# Editing a minibinder against an anti-sigma factor antagonist

The target was an anti-sigma factor antagonist from Actinomycetota.

Target sequence: MDLRLDVSEQDGWSVLQVGGEIDVATAPRLREQLLKLVNDQRYSIVVDLEAVDFIDSTGLGVLIGARKRVRLHDGDVKLICTEPRIVKVFEITGLDQVFQIHPSLDDAVAG

Starting binder sequence: SMEERAFDAFFERLRTAVVAMDFARARRIAERYLATQGDPEARRILRQIARVLKRLEEEEDEEEKDRLMVELLGLRIKLYGYMEALFRQ

The predicted pose of the binder on its target:
Amino acid sequence: MDLRLDVSEQDGWSVLQVGGEIDVATAPRLREQLLKLVNDQRYSIVVDLEAVDFIDSTGLGVLIGARKRVRLHDGDVKLICTEPRIVKVFEITGLDQVFQIHPSLDDAVAG
Amino acid sequence: SMEERAFDAFFERLRTAVVAMDFARARRIAERYLATQGDPEARRILRQIARVLKRLEEEEDEEEKDRLMVELLGLRIKLYGYMEALFRQ
């Protein structure tokens, strides 16, 4: 299983594009990249999940942990996700009440 | 169905208690719903949820609490998927 990670920036937000499957095998790489951003004092993070095919509880845990870290510095982790199957995972767990989930990057950074 | 609506209400109450970090209340909610269930797999998952919630009540180590929370997320997702499939039968 391949996990693609790509970092860019827009309007003061660090944008992490994620592709593939986020599970126990790939979650460490996602965690490492998010920790790199935090260690570089990048506390305004958008995680773009539009190319993600699958996410499990391990992946959700990584996102929760990253948000927890940036919140110590008054930052946030926002998500981009439109795929109903993936959005449903956030709804089932109640994490749609924790994360701002946006339909596009422009929407995410405008707020 | 009445059973589906009962599950939805239970699942929402469980979610609310977990978000509030009220693990004792969450465990009681899970145990009460378990007592109404006859399906062996639903019962098995619900027992696992109750067990993890009990550990969360007692755990003070932040890394272990994080691990238990991830386990709980997985079990809640598993239960939801199983019950959704069961109701479609």
């Amino acid at each position: 299983m391949d996990l693609r990670l790509d970092v860019s920036e827009q309007d003061g937000w660090s944008v992490l594009q994620v592709g593939g499957e986020i599970d126990v095998a790939t979650a460490p790489r996602l965690r490492e990249q998010l920790l790199k951003l935090v260690n570089d004092q990048r506390y305004s993070i958008v995680v773009d999940l539009e190319a993600v095919d699958f996410i499990d509880s391990t992946g959700l845990g990584v996102l929760i942990g990253a948000r927890k870290r940036v919140r110590l510095h008054d930052g946030d982790v926002k998500l981009i996700c439109t795929e109903p199957r993936i959005v449903k995972v956030f709804e089932i767990t109640g994490l749609d009440q924790v994360f701002q989930i946006h339909p596009s990057l422009d929407d995410a950074v405008a707020g | 169905s009445m059973e589906e609506r009962a599950f939805d209400a239970f699942f929402e109450r469980l979610r609310t208690a977990v978000v509030a970090m009220d693990f004792a209340r969450a465990r009681r909610i899970a145990e009460r719903y378990l007592a109404t269930q006859g399906d062996p797999e639903a019962r098995r998952i619900l027992r696992q949820i109750a067990r993890v919630l009990k550990r969360l009540e007692e755990e003070e180590d932040e890394e272990e609490k994080d691990r238990l929370m991830v386990e709980l997320l997985g079990l809640r997702i598993k239960l939801y998927g199983y019950m959704e499939a069961l109701f479609r039968q």

All structures and outcomes came from comparing computer-predicted complexes, not from measurements.

## Design 1: F11→R/G74→T/Y80→K

F11→R/G74→T/Y80→K greatly reduced predicted binding, so the starting binder remained the incumbent. Binder F11 and Y80 had rested against target I92, with Y80 also reaching target K88, while binder G74 had grazed target S57. The edited binder could not be placed reliably. Replacing aromatic rings with positive charges beside an isoleucine and a lysine was plausibly costly, though the added bulk at 74 may also have mattered.

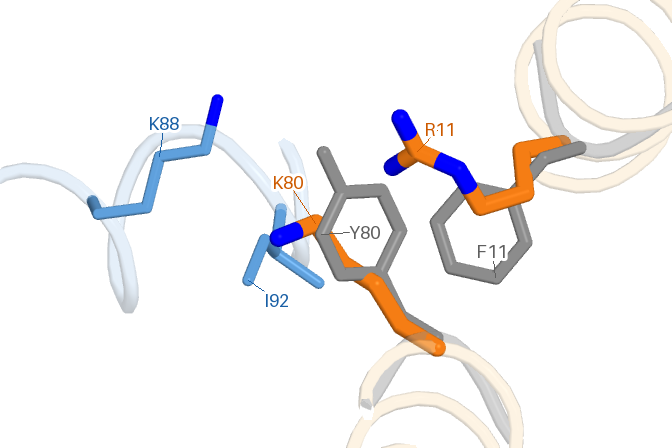
Y80→K and F11→R overlaid on the earlier pose, with old side chains gray, new ones orange, and target K88 and I92 blue. In every panel, a dashed line is a polar contact in that particular model; the description keeps to bonds found in a majority of the models.

## Design 2: E62→L/L73→K

E62→L/L73→K was predicted to weaken binding sharply and was dropped. Binder E62 had formed a salt bridge with target K68, and binder L73 had packed against target T93. No dependable pose emerged, but leucine cannot form that bridge, and lysine probably brought charge into a nonpolar contact.

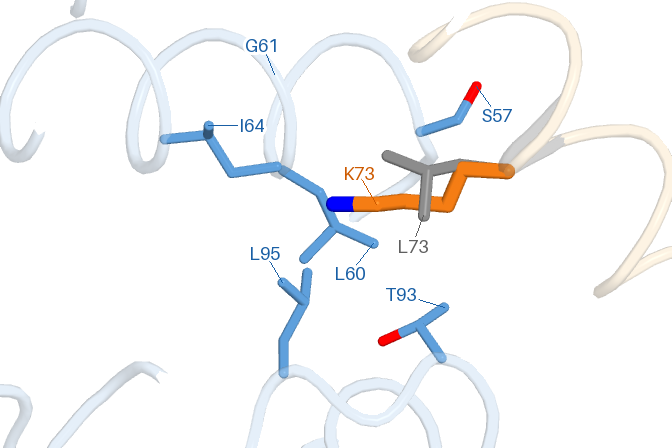
L73→K overlaid on the earlier pose, near target L60, I64, T93 and L95.

## Design 3: K54→R/E60→D

With K54→R/E60→D, predicted binding was essentially unchanged, and the incumbent stayed. Both edits preserved charge, and neither position, in helix 3 and a loop respectively, steadily touched the target. Binder E62 lost its salt bridge to target K68, suggesting that this pairing was dispensable.

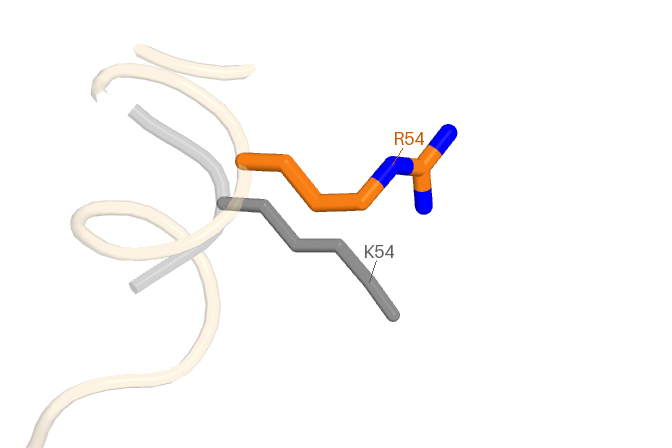
K54→R, with no target residue close enough to draw.

## Design 4: E31→L

E31→L left predicted binding about the same and was not kept. Neither glutamate nor leucine at this helix 2 position made lasting target contact, which probably explained why removing a charge mattered so little.

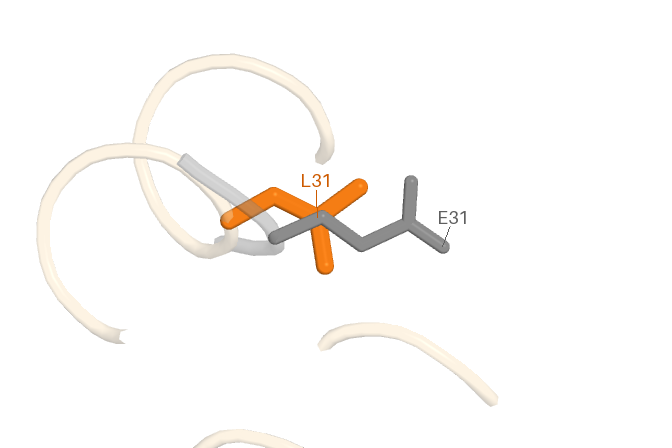
E31→L, with no target residue nearby.

## Design 5: F11→M/R15→A/R27→H

Predicted binding improved with F11→M/R15→A/R27→H, which became the incumbent. In binder helix 1, M11 touched target I92 more lightly than phenylalanine had, and A15 gave up arginine's hydrogen bond to the target E91 backbone and its close packing against T93 and G94. Binder position 27 stayed outside the interface.

Elsewhere, binder V19 gained contact with target V98, and binder L73 with target S57. Smaller side chains may have let the helices settle against the target, although no single edit could be credited.

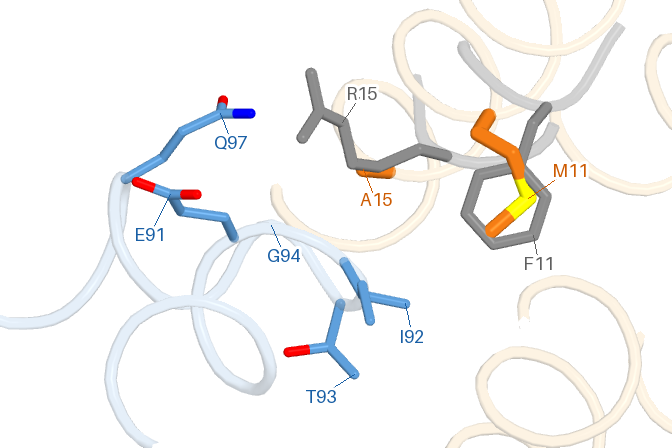
R15→A and F11→M beside target E91, I92, T93, G94 and Q97.

## Design 6: A15→H/V70→Y

A15→H/V70→Y strongly reduced predicted binding and was discarded. Binder A15 had skimmed target T93, G94 and Q97, while binder V70 had packed against target S57 and hydrogen-bonded to it through the backbone. The new arrangement was uncertain, but either ring may have been too bulky for its site.

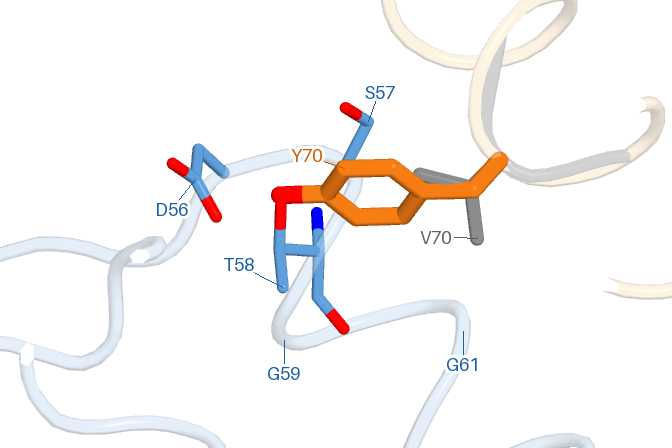
V70→Y overlaid on the earlier pose, near target D56, S57, T58 and G61.

## Design 7: V70→A/R76→K

Predicted binding fell steeply with V70→A/R76→K, leaving the incumbent in place. Binder K76 preserved arginine's packing against target T93 and its hydrogen bond to that residue's backbone. Binder A70, however, only brushed target S57, and binder L73 lost its hold there, though V19 gained contact with target Q97. Lost packing around target S57 seemed the likelier cause, but the edits were not separated.

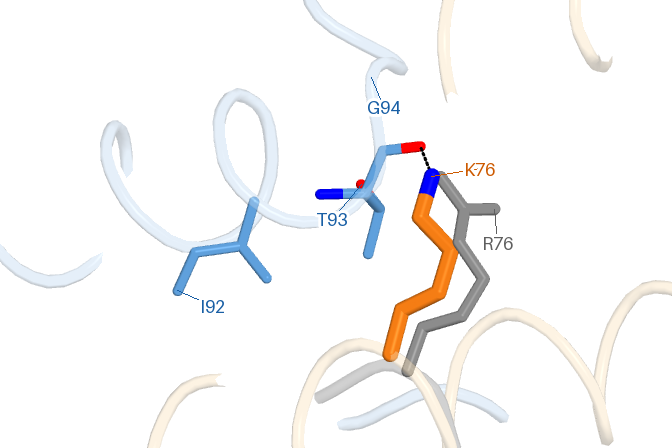
R76→K beside target I92, T93 and G94.

## Design 8: T16→I/I77→G/Y80→F

T16→I/I77→G/Y80→F was predicted to weaken binding greatly and was set aside. Binder T16 had lightly touched target Q97, I77 had packed against target T93, and Y80 against target K88 and I92. No trustworthy pose resulted. Glycine was a reasonable suspect, since it removes a packing side chain and tends to destabilize helices.

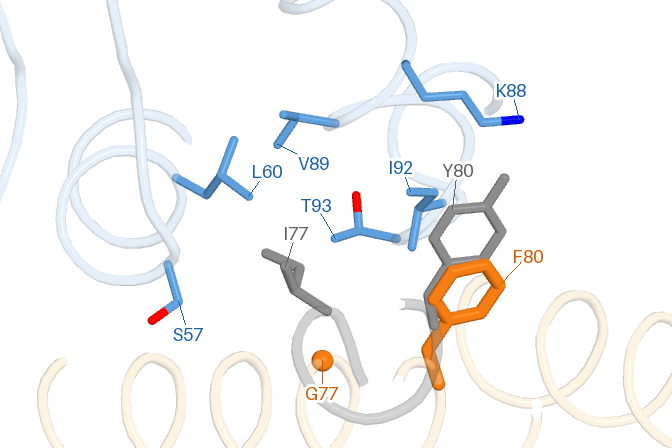
I77→G and Y80→F near target K88, V89, I92 and T93.

## Design 9: I77→L/E84→K

I77→L/E84→K improved predicted binding, and both edits were carried forward. Where binder I77 had packed against target T93 alone, L77 reached V89, I92 and T93, although binder Y80 lost contact with target K88. Leucine branches farther from the backbone than isoleucine, which may have suited this largely nonpolar patch. Binder position 84 made no steady contact before or after, but its charge reversal could have contributed.

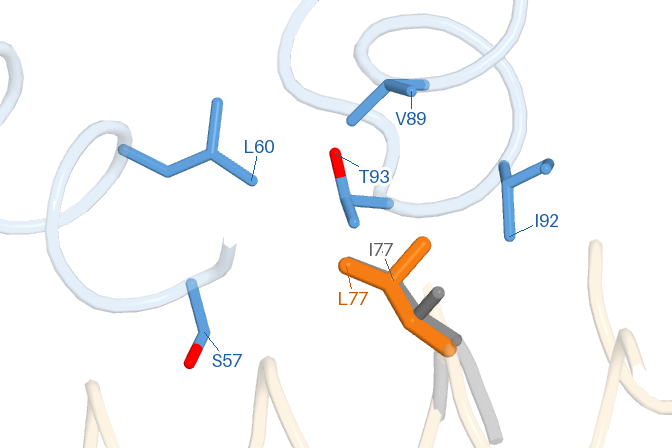
I77→L among target S57, L60, V89, I92 and T93.

## Design 10: M11→G/V70→L/Y80→T

Predicted binding was much reduced by M11→G/V70→L/Y80→T, so the incumbent stood. Binder M11 had grazed target I92, Y80 had leaned on that same residue, and V70 had met target S57. The complex could not be modelled with confidence. Shrinking two side chains may have uncovered target I92, while leucine may have fitted poorly against S57.

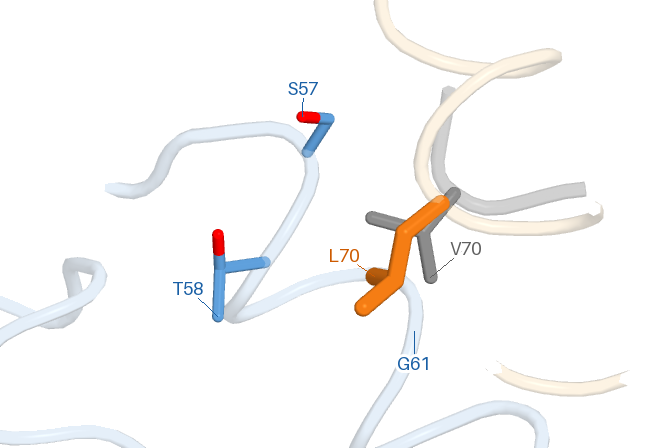
V70→L beside target S57, T58 and G61.

## Design 11: T16→H/L73→E

T16→H/L73→E caused a large drop in predicted binding and was rejected. Binder H16, like threonine, only grazed target Q97. Binder E73 kept leucine's contact with target T93 but lost that with S57, and a regained backbone hydrogen bond from binder V70 to target S57 did not compensate. Partly burying a carboxylate, which prefers water, was a likely penalty.

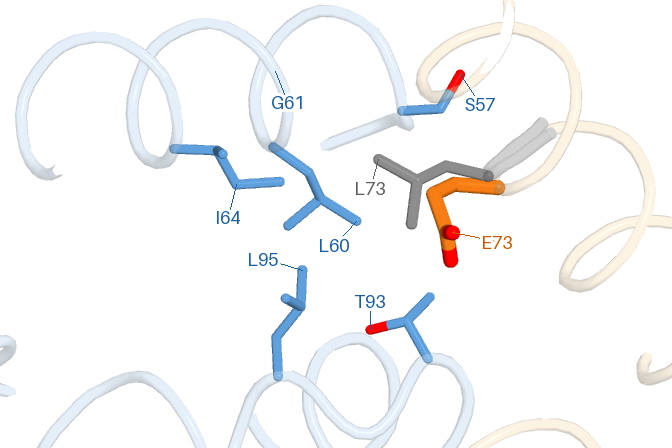
L73→E among target S57, L60, I64, T93 and L95.

## Design 12: R76→Q

R76→Q was predicted to strengthen binding and became the incumbent. Binder R76 had packed against target T93 and hydrogen-bonded to its backbone, whereas glutamine merely brushed I92 and T93. Binder L73 also lost contact with target S57.

The gains lay in binder helix 1: A15 packed against target T93, and target Q97 acquired a hydrogen bond with binder T16 and packing from V19. The long arginine may have held that helix away. This lone edit showed that giving up a local hydrogen bond could favor the modelled interface as a whole.

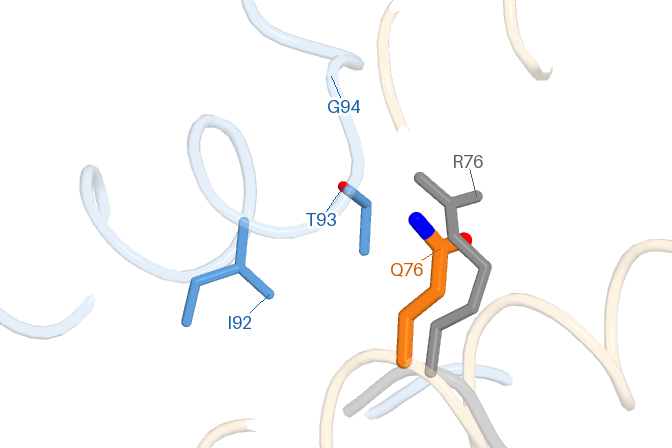
R76→Q beside target I92, T93 and G94.

## Design 13: Q76→P

Q76→P reduced predicted binding and was not retained. Proline still grazed target I92 but no longer T93. Binder A15 lost its packing against target T93, as did binder L73 against target L95. Lacking a backbone amide hydrogen, proline probably distorted helix 4.

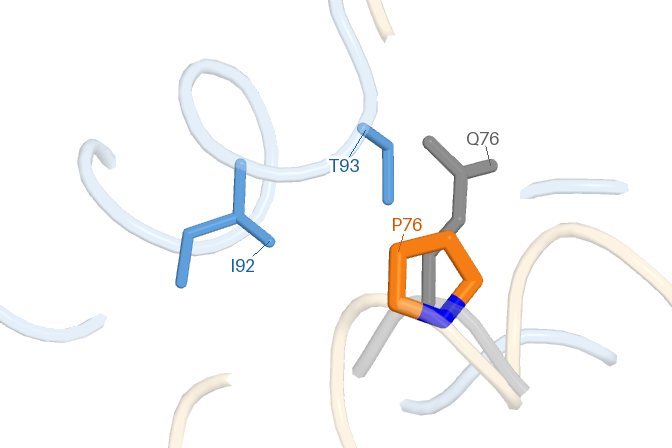
Q76→P next to target I92 and T93.

## Design 14: A15→G/Q76→D/L77→M

With A15→G/Q76→D/L77→M, predicted binding declined, and the incumbent held. Binder G15 touched target T93 more faintly than alanine had, while D76 kept glutamine's light contacts. Binder M77 retained target V89 but exchanged I92 and T93 for D56, and binder V19 lost target Q97. A looser fit around target T93 may have been responsible.

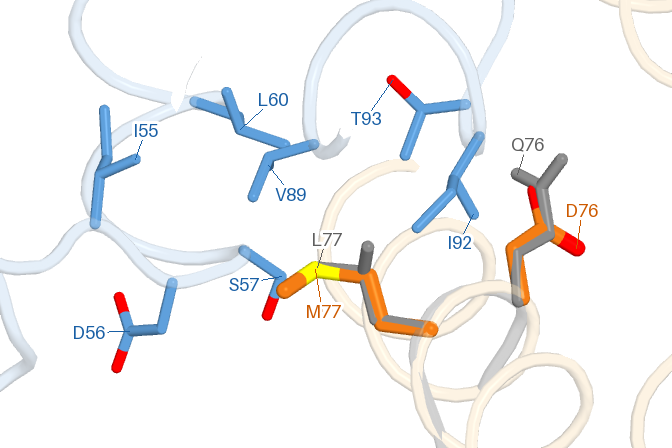
L77→M and Q76→D near target D56, V89, I92 and T93.

## Design 15: Q76→N/L77→V

Q76→N/L77→V was predicted to weaken binding severely and was dropped. Binder N76 brushed only target I92, and V77 scarcely reached the target V89, I92 and T93 patch that leucine had covered. Binder A15 lost its packing against target T93, while binder L73 traded target L95 for L60. The shortened side chains apparently left the site underfilled.

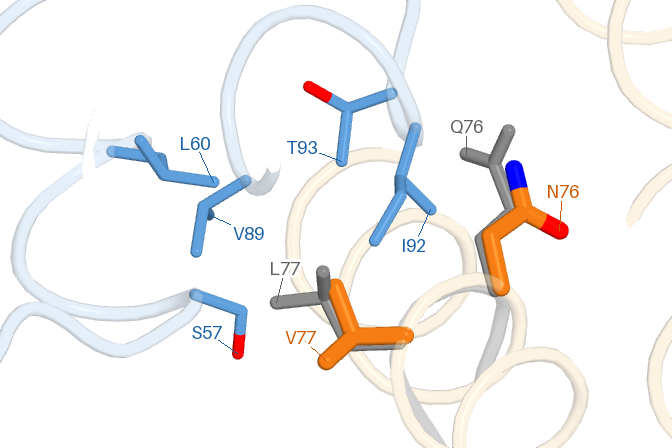
L77→V and Q76→N near target L60, V89, I92 and T93.

## Design 16: E62→K/L77→D/Y80→M

Predicted binding was reduced by E62→K/L77→D/Y80→M, which was not adopted. The binder took a different pose, with its K62 lacking the former salt bridge to target K68. Binder D77 left the nonpolar patch, forming salt bridges with target R31 and R69. Binder M80 lay against target A27, P28 and R31 instead of K88 and I92. The new charge pairs seemingly did not repay the lost contacts.

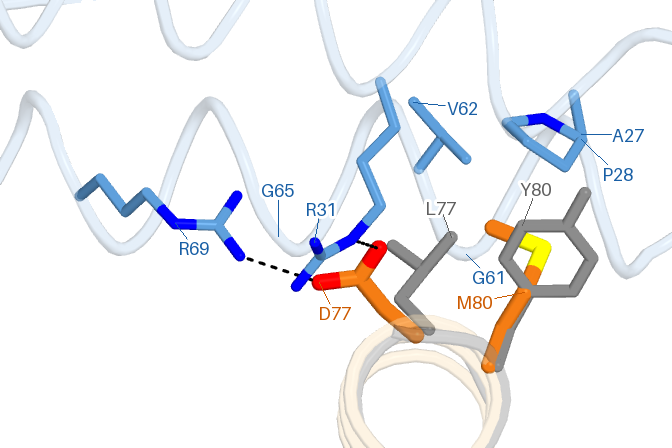
L77→D and Y80→M near target A27, P28, R31 and R69, with the old binder overlaid on the new pose.

## The final design

Design 12 was the best overall, carrying F11→M/R15→A/R27→H/R76→Q/I77→L/E84→K. Its predicted binding was greatly improved over the start, and its interface was modelled with confidence.

Final binder sequence: SMEERAFDAFMERLATAVVAMDFARAHRIAERYLATQGDPEARRILRQIARVLKRLEEEEDEEEKDRLMVELLGLQLKLYGYMKALFRQ

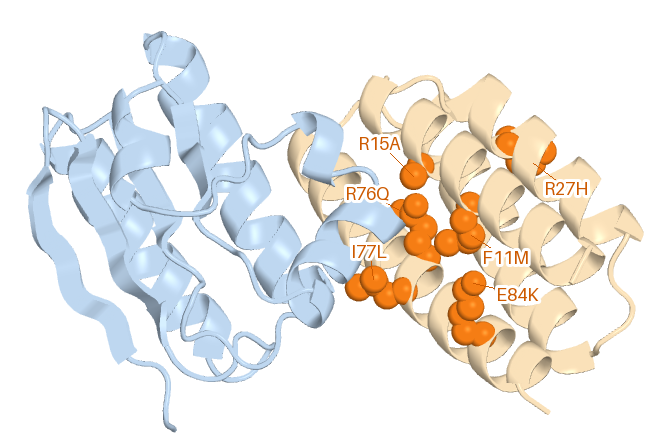
The final complex, with the target pale blue, the binder pale orange, and side chains that differ from the start as orange spheres.

## What the target wanted from a binder

The predictions favored nonpolar packing from binder helix 4: valine at 70 against target S57, leucine at 73 against target T93 and L95, leucine at 77 against target V89, I92 and T93, and tyrosine at 80 against target K88 and I92. Acidic binder residues 62 and 66 paired with target K68, though the bridge from 62 appeared expendable. At binder position 76, glutamine was preferred to arginine or proline.

In binder helix 1, the favored design placed a small alanine at 15 against target T93, a hydrogen-bonding threonine at 16 beside target Q97, and a valine at 19 against target G94, Q97 and V98.

The predictions disfavored designs with charges at binder positions 73, 77 or 80, larger or smaller side chains at 70, shorter ones at 77, or new glycines or prolines in the contacting helices. Except for proline, those warnings came from combined edits, so each position's share remained an inference.